The target is the mRNA interferase MazF from Actinomycetes.

Target sequence: MNRGELWTVAGGVYASKPRPALVIQDDRFDVTDSVTVLPLTTNLIDAPLLRVSVSASELSGLRQESHVMIDKLTTVRRSNVQSRVGRLTSAQLVEIERALLVFLGLAG

Starting antibody Fv, numbered sequentially along each chain: VH: QVQLVQSGAEVKKPGASVKVSCKAFGYIFRYYGIHWVRQAPGQGLEWVGWININIELTRYAQKFQGRVTMTRDTSISTAYMELSRLRSDDTAVYYCARVPRYSKYFAFKYWGQGTMVTVSS VL: DIQMTQSPSSVSASVGDRVTIACQASQSVSDYLNWYQQRPGKAPQLLIYKADTLQSGVPSRFSGSGSGTDFTLTINSLQPEDFATYYCQQDFSFHFTFGGGTKLEIK

Co-folded model of the target and the binder:
Amino acid sequence: MNRGELWTVAGGVYASKPRPALVIQDDRFDVTDSVTVLPLTTNLIDAPLLRVSVSASELSGLRQESHVMIDKLTTVRRSNVQSRVGRLTSAQLVEIERALLVFLGLAG
Amino acid sequence: QVQLVQSGAEVKKPGASVKVSCKAFGYIFRYYGIHWVRQAPGQGLEWVGWININIELTRYAQKFQGRVTMTRDTSISTAYMELSRLRSDDTAVYYCARVPRYSKYFAFKYWGQGTMVTVSS
Amino acid sequence: DIQMTQSPSSVSASVGDRVTIACQASQSVSDYLNWYQQRPGKAPQLLIYKADTLQSGVPSRFSGSGSGTDFTLTINSLQPEDFATYYCQQDFSFHFTFGGGTKLEIK
Repeated sequence: MNRGELWTVAGGVYASKPRPALVIQDDRFDVTDSVTVLPLTTNLIDAPLLRVSVSASELSGLRQESHVMIDKLTTVRRSNVQSRVGRLTSAQLVEIERALLVFLGLAG
Repeated sequence: QVQLVQSGAEVKKPGASVKVSCKAFGYIFRYYGIHWVRQAPGQGLEWVGWININIELTRYAQKFQGRVTMTRDTSISTAYMELSRLRSDDTAVYYCARVPRYSKYFAFKYWGQGTMVTVSS
Repeated sequence: DIQMTQSPSSVSASVGDRVTIACQASQSVSDYLNWYQQRPGKAPQLLIYKADTLQSGVPSRFSGSGSGTDFTLTINSLQPEDFATYYCQQDFSFHFTFGGGTKLEIK
């Protein structure tokens, strides 16, 4: 489980069905009981500072266009992380990281 | 209309400190950080640092670490940059600047008029 | 730090000319590249951000292109007010750096 990967997560904020989430914590924090993630949604809205689009592709492993939700940063138990879906490109991760830093007041 | 208005010109001796002010108008001051950029006479632009106005978090260019302090007073919508242990090569125009609304690109859309700081013996 | 190299350092041109200014980064900055115009005695003004997007109110004779390490500012049909110094700036890293500037002078 590495930064930039998409994994299915069950339980927590998004409840009963497995949903994709982006691992956003640095890889050196590989022994924490929880993993910090950004959830994905197929409910697409026009909010460019709070949503980053990810297309369905072989690399992402997504079946349909989804948004990474910058404002829904959360932790999940490692036991609730299920299957690897895919990963994002370096360019997508840079966009997400910048949006997250702006959201948290660490840049801008 | 966003406006940044800076304090007047300063003449200082080597070893002294200078504190430049930047008063903000036309927006909610705590919602945006303030960047500082300087320009020596006849030379290019150099980023000095940034302050998050809301939480007073700062980032400084490595060249200025240990000599620059950025602060603000939210009650009067004013940011400050203080540079200590001045040298003659600190002689420059110092600008404050702000990014546009809703930008993930840190481009400086709004600039103060600049404050000339002259360091001479 | 990411080094930004502009060329040429100065250029002489006439009203109506087309001018191209180059900016090169020491490592990839993706499209996180901005351009500024500075008239003598004035603060810089933002022209272009995201490598190719014109800031609101900037005349369409200005255009930007490039990604990665190599970027270009183009001014079509120079006007008298375009004689100024131009700077590129990367915002890929949060230690922002500027190019050395290109002074555009009237011939």

Every structure and binding outcome here comes from computation, not experiment.

The first mutant is heavy Leu57Val/light Tyr32Gln. In the starting design, the leucine rests against target Leu106, and the tyrosine against Val94 and Arg98 on a target helix. The pair is predicted to be damaging, so the start remains the incumbent. No reliable pose emerges; both smaller side chains may give up useful packing.

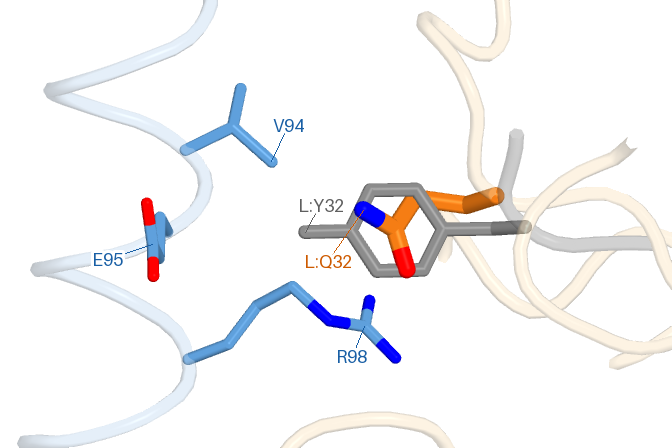
Light Tyr32Gln beside target Val94, Glu95 and Arg98, with the old side chain gray, the new one orange and the target blue. In every panel, a dashed line is a polar contact in that particular model; only those that persist from model to model count as bonds in the text.

Heavy Gly33Asp/Arg59Gly changes a glycine that grazes target Gly108 and an arginine that hydrogen-bonds to the backbone of target Leu106. The prediction is that this is damaging. The complex cannot be modelled with confidence, but the missing bond or an acid near the target's C-terminus could be responsible.

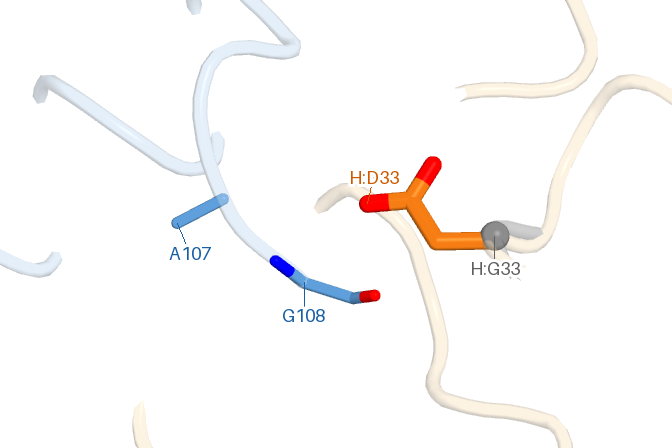
Heavy Gly33Asp, overlaid on the incumbent's pose, near target Ala107 and Gly108.

In heavy Leu57Tyr/Phe106Lys, the original leucine contacts target Leu106, while the phenylalanine lies against target Arg98, Val102, Ala107 and Gly108. This mutant is predicted to be damaging and has no dependable pose. Lysine probably suits a largely nonpolar site beside an arginine poorly, though the tyrosine may contribute.

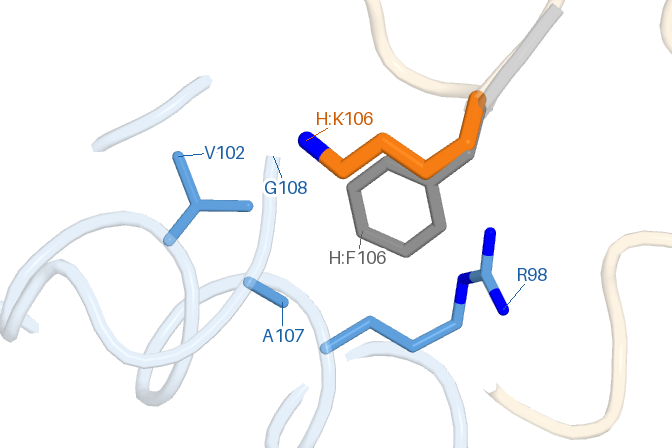
Heavy Phe106Lys, placed on the incumbent's pose, among target Arg98, Val102, Ala107 and Gly108.

Heavy Lys104Ile replaces a lysine that forms a salt bridge with target Glu95, hydrogen-bonds to the target Pro48 backbone and touches target Leu49 and Ala99. Its own backbone bonds to target Arg98. Predicted to be strongly advantageous, this mutant becomes the incumbent. Isoleucine keeps the Arg98 bond and packs against target Glu95, Arg98 and Ala99. Covering the helix with a branched hydrocarbon seems worth more than lysine's polar contacts, which must compete with water.

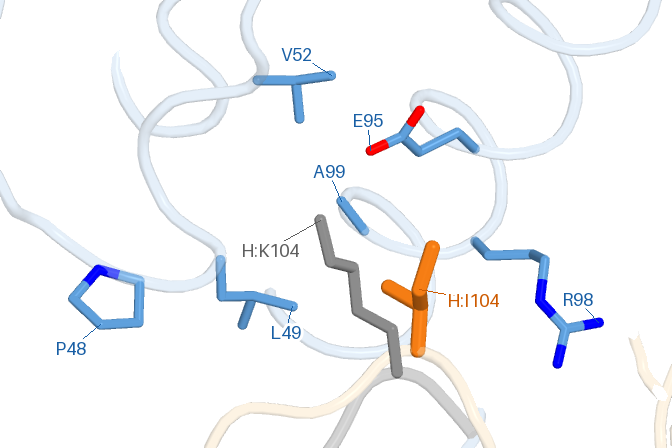
Heavy Lys104Ile with target Pro48, Leu49, Glu95, Arg98 and Ala99.

Heavy Phe106Ile removes the ring that spans target Arg98, Val102, Ala107 and Gly108. The mutation is predicted to be severely damaging. Isoleucine reaches only Gly108, and a contact gained between heavy Ile104 and target Leu49 does not compensate. The site appears to need the ring's breadth as well as its hydrophobicity.

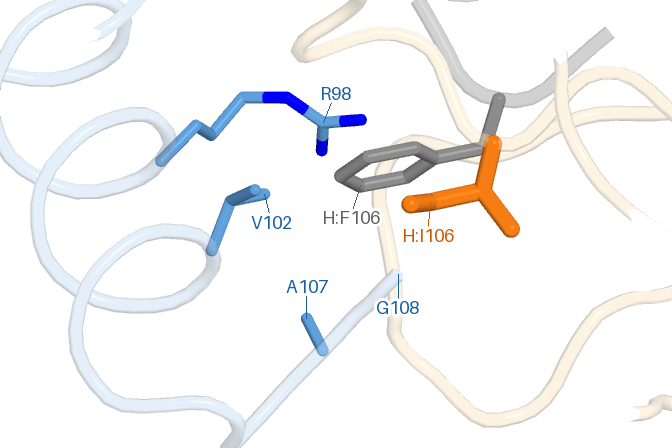
Heavy Phe106Ile with target Arg98, Val102, Ala107 and Gly108.

Heavy Asn52His alters a side chain hydrogen-bonded to the backbone of target Gly105. The predicted effect is highly damaging. Histidine still touches Gly105 but makes no such bond, suggesting that its ring cannot reproduce the small amide's geometry.

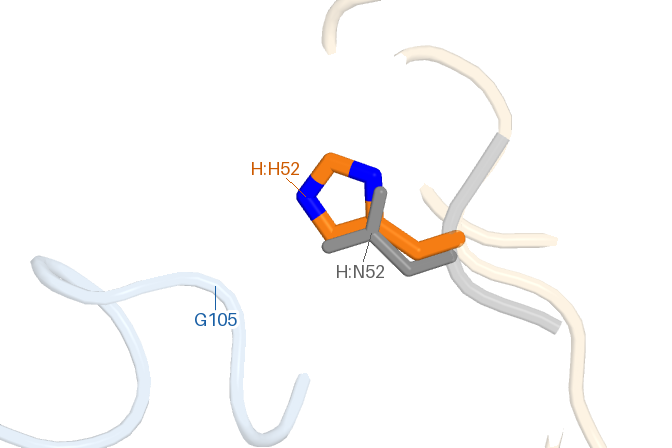
Heavy Asn52His beside target Gly105.

Light Ser30Tyr/Phe94Leu changes a serine with no consistent target contact and a phenylalanine lying against target Arg98, Leu101 and Ala107. The combination is predicted to be advantageous, and both mutations join the incumbent. The tyrosine reaches target Ala91 and Val94, the leucine retains only Ala107, and heavy Trp50 loses its packing against target Gly108. The added helix coverage plausibly outweighs these losses, although neither mutation is tested alone.

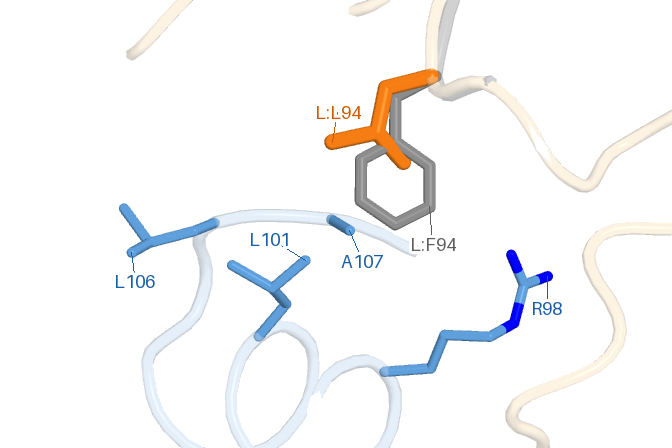
Light Phe94Leu with target Arg98, Leu101, Leu106 and Ala107.

Next comes heavy Ile104Pro/light Tyr32Phe. In the incumbent, the isoleucine touches target Leu49, Glu95, Arg98 and Ala99, and the tyrosine covers target Val94 and Arg98. This pairing is predicted to be very damaging. Phenylalanine preserves the tyrosine's contacts, whereas proline keeps only Leu49 and the backbone bond to Arg98. Lost helix packing at heavy 104 is therefore the likelier cause.

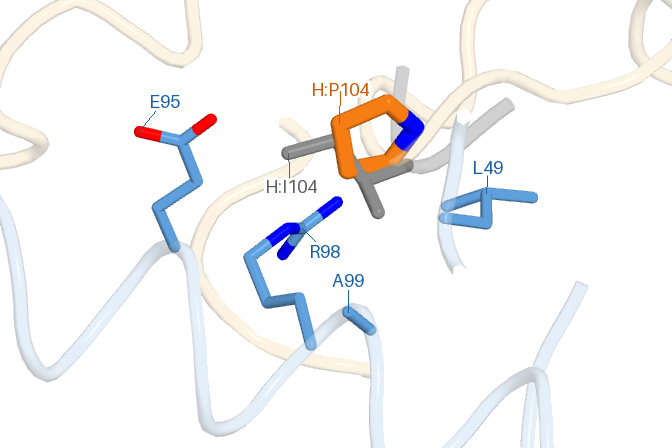
Heavy Ile104Pro with target Leu49, Glu95, Arg98 and Ala99.

Heavy Arg59Met/light Asp91Tyr replaces the arginine bonded to the target Leu106 backbone and an aspartate that holds target Arg98 through a salt bridge and a backbone hydrogen bond. Together they are predicted to be severely damaging. With no trustworthy pose, the cause is uncertain: methionine cannot supply arginine's bond, and tyrosine may crowd Arg98.

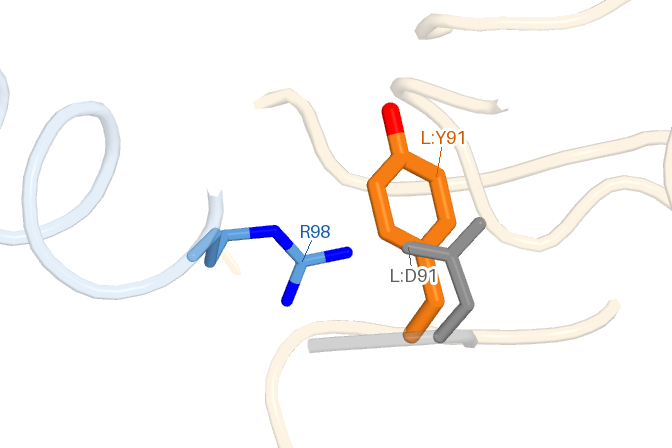
Light Asp91Tyr, superimposed on the incumbent's pose, beside target Arg98.

Light Asp91Ser changes that same partner of target Arg98 on its own. It is predicted to be tolerated, leaving the incumbent in place. The salt bridge disappears while the backbone bond survives, so the charge seems dispensable.

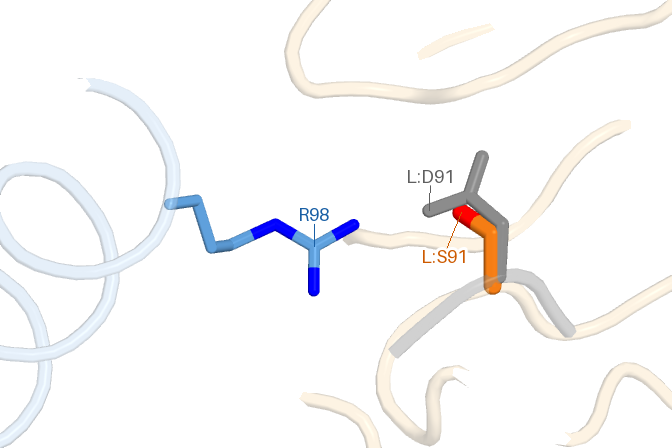
Light Asp91Ser beside target Arg98.

Heavy Tyr105Glu/light Asp91Thr changes two neighbors of target Arg98, a tyrosine that only brushes it and the salt-bridging aspartate. The mutant is predicted to be advantageous and takes over as incumbent. Threonine keeps the backbone bond and makes a further hydrogen bond to Arg98, while glutamate remains in marginal contact. The gain could come from threonine's fit, glutamate's longer-range attraction to the arginine, or both.

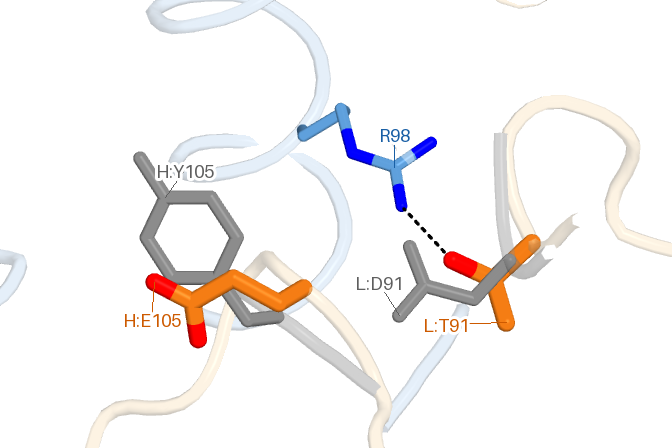
Heavy Tyr105Glu/light Asp91Thr with target Arg98.

Heavy Asn52Asp puts an acid in place of the amide bonded to the target Gly105 backbone. This is predicted to be strongly damaging, and no convincing pose is found. Aspartate matches asparagine in size but cannot donate a side-chain hydrogen bond, so, as with histidine, loss of that bond is the likely problem.

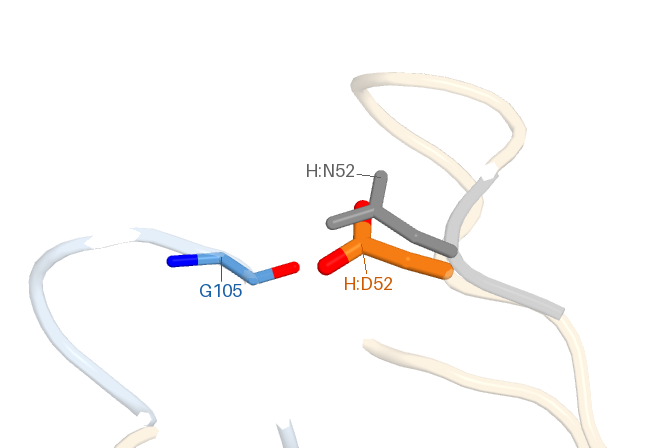
Heavy Asn52Asp, laid over the incumbent's pose, near target Gly105.

Light Tyr30Leu/Tyr32Asn exchanges two rings, the first lying on target Ser90, Ala91 and Val94, the second on target Val94 and Arg98. The computed result is very damaging. Leucine retains only Val94, asparagine scarcely reaches the helix, and light Phe92 loses its backbone bond to target Arg98. This surface seems to favor broad aromatics, though each ring's share is unresolved.

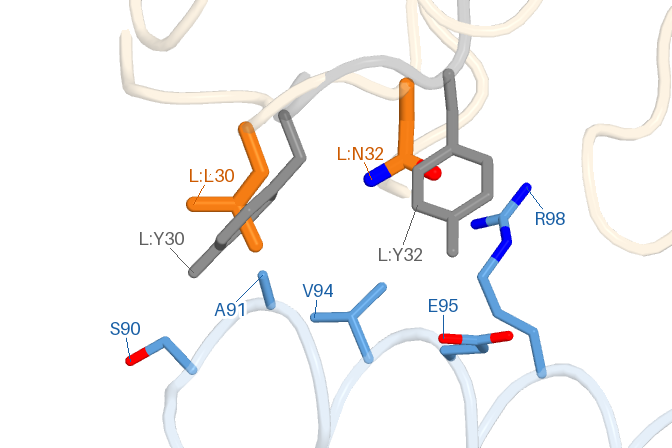
Light Tyr30Leu/Tyr32Asn with target Ser90, Ala91, Val94, Glu95 and Arg98.

Heavy Val99Glu introduces a charge where valine meets target Gly108. It is predicted to be damaging. Glutamate still contacts Gly108, whose backbone gains a hydrogen bond with the heavy Gly33 backbone but loses one with heavy His35. An acid beside the target's terminal carboxylate may unsettle the way the tail sits.

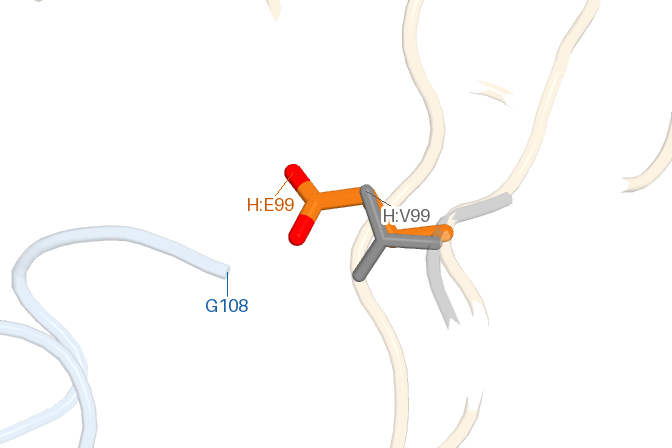
Heavy Val99Glu beside target Gly108.

Heavy Arg30Thr/Tyr102Phe alters an arginine with no lasting target contact and a tyrosine resting on target loop residues Pro48 and Leu49. The pair is predicted to be tolerated and is not carried forward. Threonine likewise makes no steady contact, and phenylalanine keeps both loop contacts, suggesting that the hydroxyl adds little.

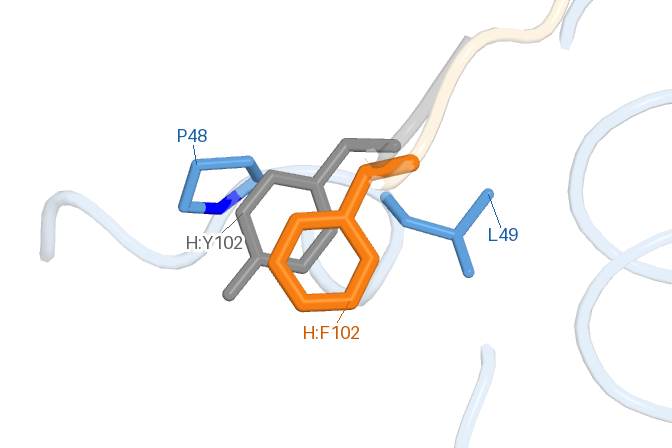
Heavy Tyr102Phe with target Pro48 and Leu49.

Light Phe92Leu replaces a residue that touches target Val94 and bonds through its backbone to target Arg98. The incumbent stays, as the mutation is predicted to be neutral. Leucine loses the Val94 contact but keeps the bond, so the ring appears to matter little here.

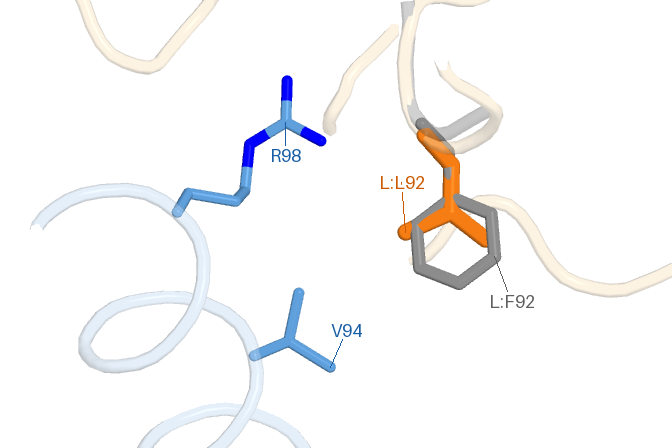
Light Phe92Leu with target Val94 and Arg98.

In heavy Trp50Tyr/Leu57Met, both original residues contact target Leu106, and the tryptophan also covers target Ala107 and hydrogen-bonds to the target Gly108 backbone. The mutant is predicted to be damaging. Methionine holds on to Leu106, but tyrosine merely touches Gly108, and light Thr91 loses its extra bond to target Arg98. Removing the indole, which supplies packing and a donor together, probably costs more.

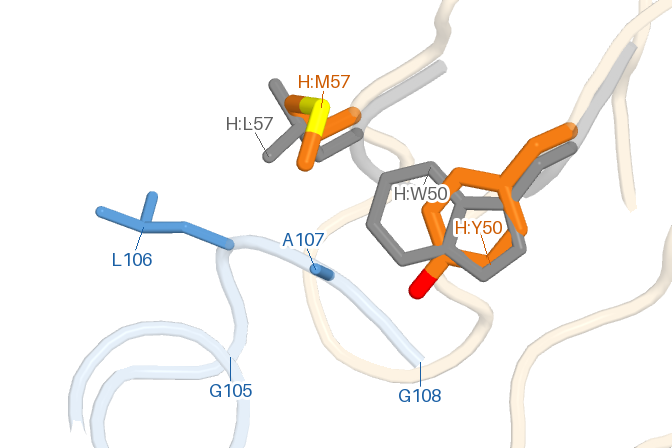
Heavy Trp50Tyr/Leu57Met with target Gly105, Leu106, Ala107 and Gly108.

The best design overall carries heavy Lys104Ile/Tyr105Glu and light Ser30Tyr/Asp91Thr/Phe94Leu, a set predicted to be strongly advantageous relative to the start.

Its sequence: VH: QVQLVQSGAEVKKPGASVKVSCKAFGYIFRYYGIHWVRQAPGQGLEWVGWININIELTRYAQKFQGRVTMTRDTSISTAYMELSRLRSDDTAVYYCARVPRYSIEFAFKYWGQGTMVTVSS VL: DIQMTQSPSSVSASVGDRVTIACQASQSVYDYLNWYQQRPGKAPQLLIYKADTLQSGVPSRFSGSGSGTDFTLTINSLQPEDFATYYCQQTFSLHFTFGGGTKLEIK

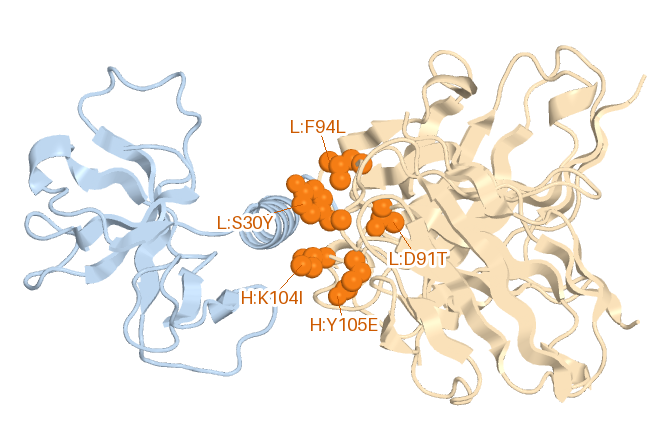
The final complex, with the target pale blue, the binder pale orange and side chains that differ from the start as orange spheres.

The predictions favor a binder that both grips the target's C-terminal tail and covers the preceding helix. At the tail, target Gly105 to Gly108, they favor hydrogen bonds to the backbone from heavy His35, Trp50, Asn52 and Arg59, with the clearest evidence for Asn52. Heavy Leu57 and Val99 add nonpolar contact, and heavy 106 is best served by a phenylalanine bridging tail and helix.

Along the helix, the preferred residues are a branched hydrophobe at heavy 104, aromatics at light 30 and 32, and a small polar residue at light 91 facing target Arg98. The light-chain preferences rest mostly on paired mutations. The salt bridges to target Glu95 and Arg98 appear unnecessary, and there is room for leucine at light 92 or phenylalanine at heavy 102.

The predictions argue against acids near the tail, histidine at heavy 52 and shrinking the rings at heavy 106 or, less certainly, heavy 50. Proline at heavy 104 and a bulky residue at light 91 are also suspect, though each is seen only alongside another mutation.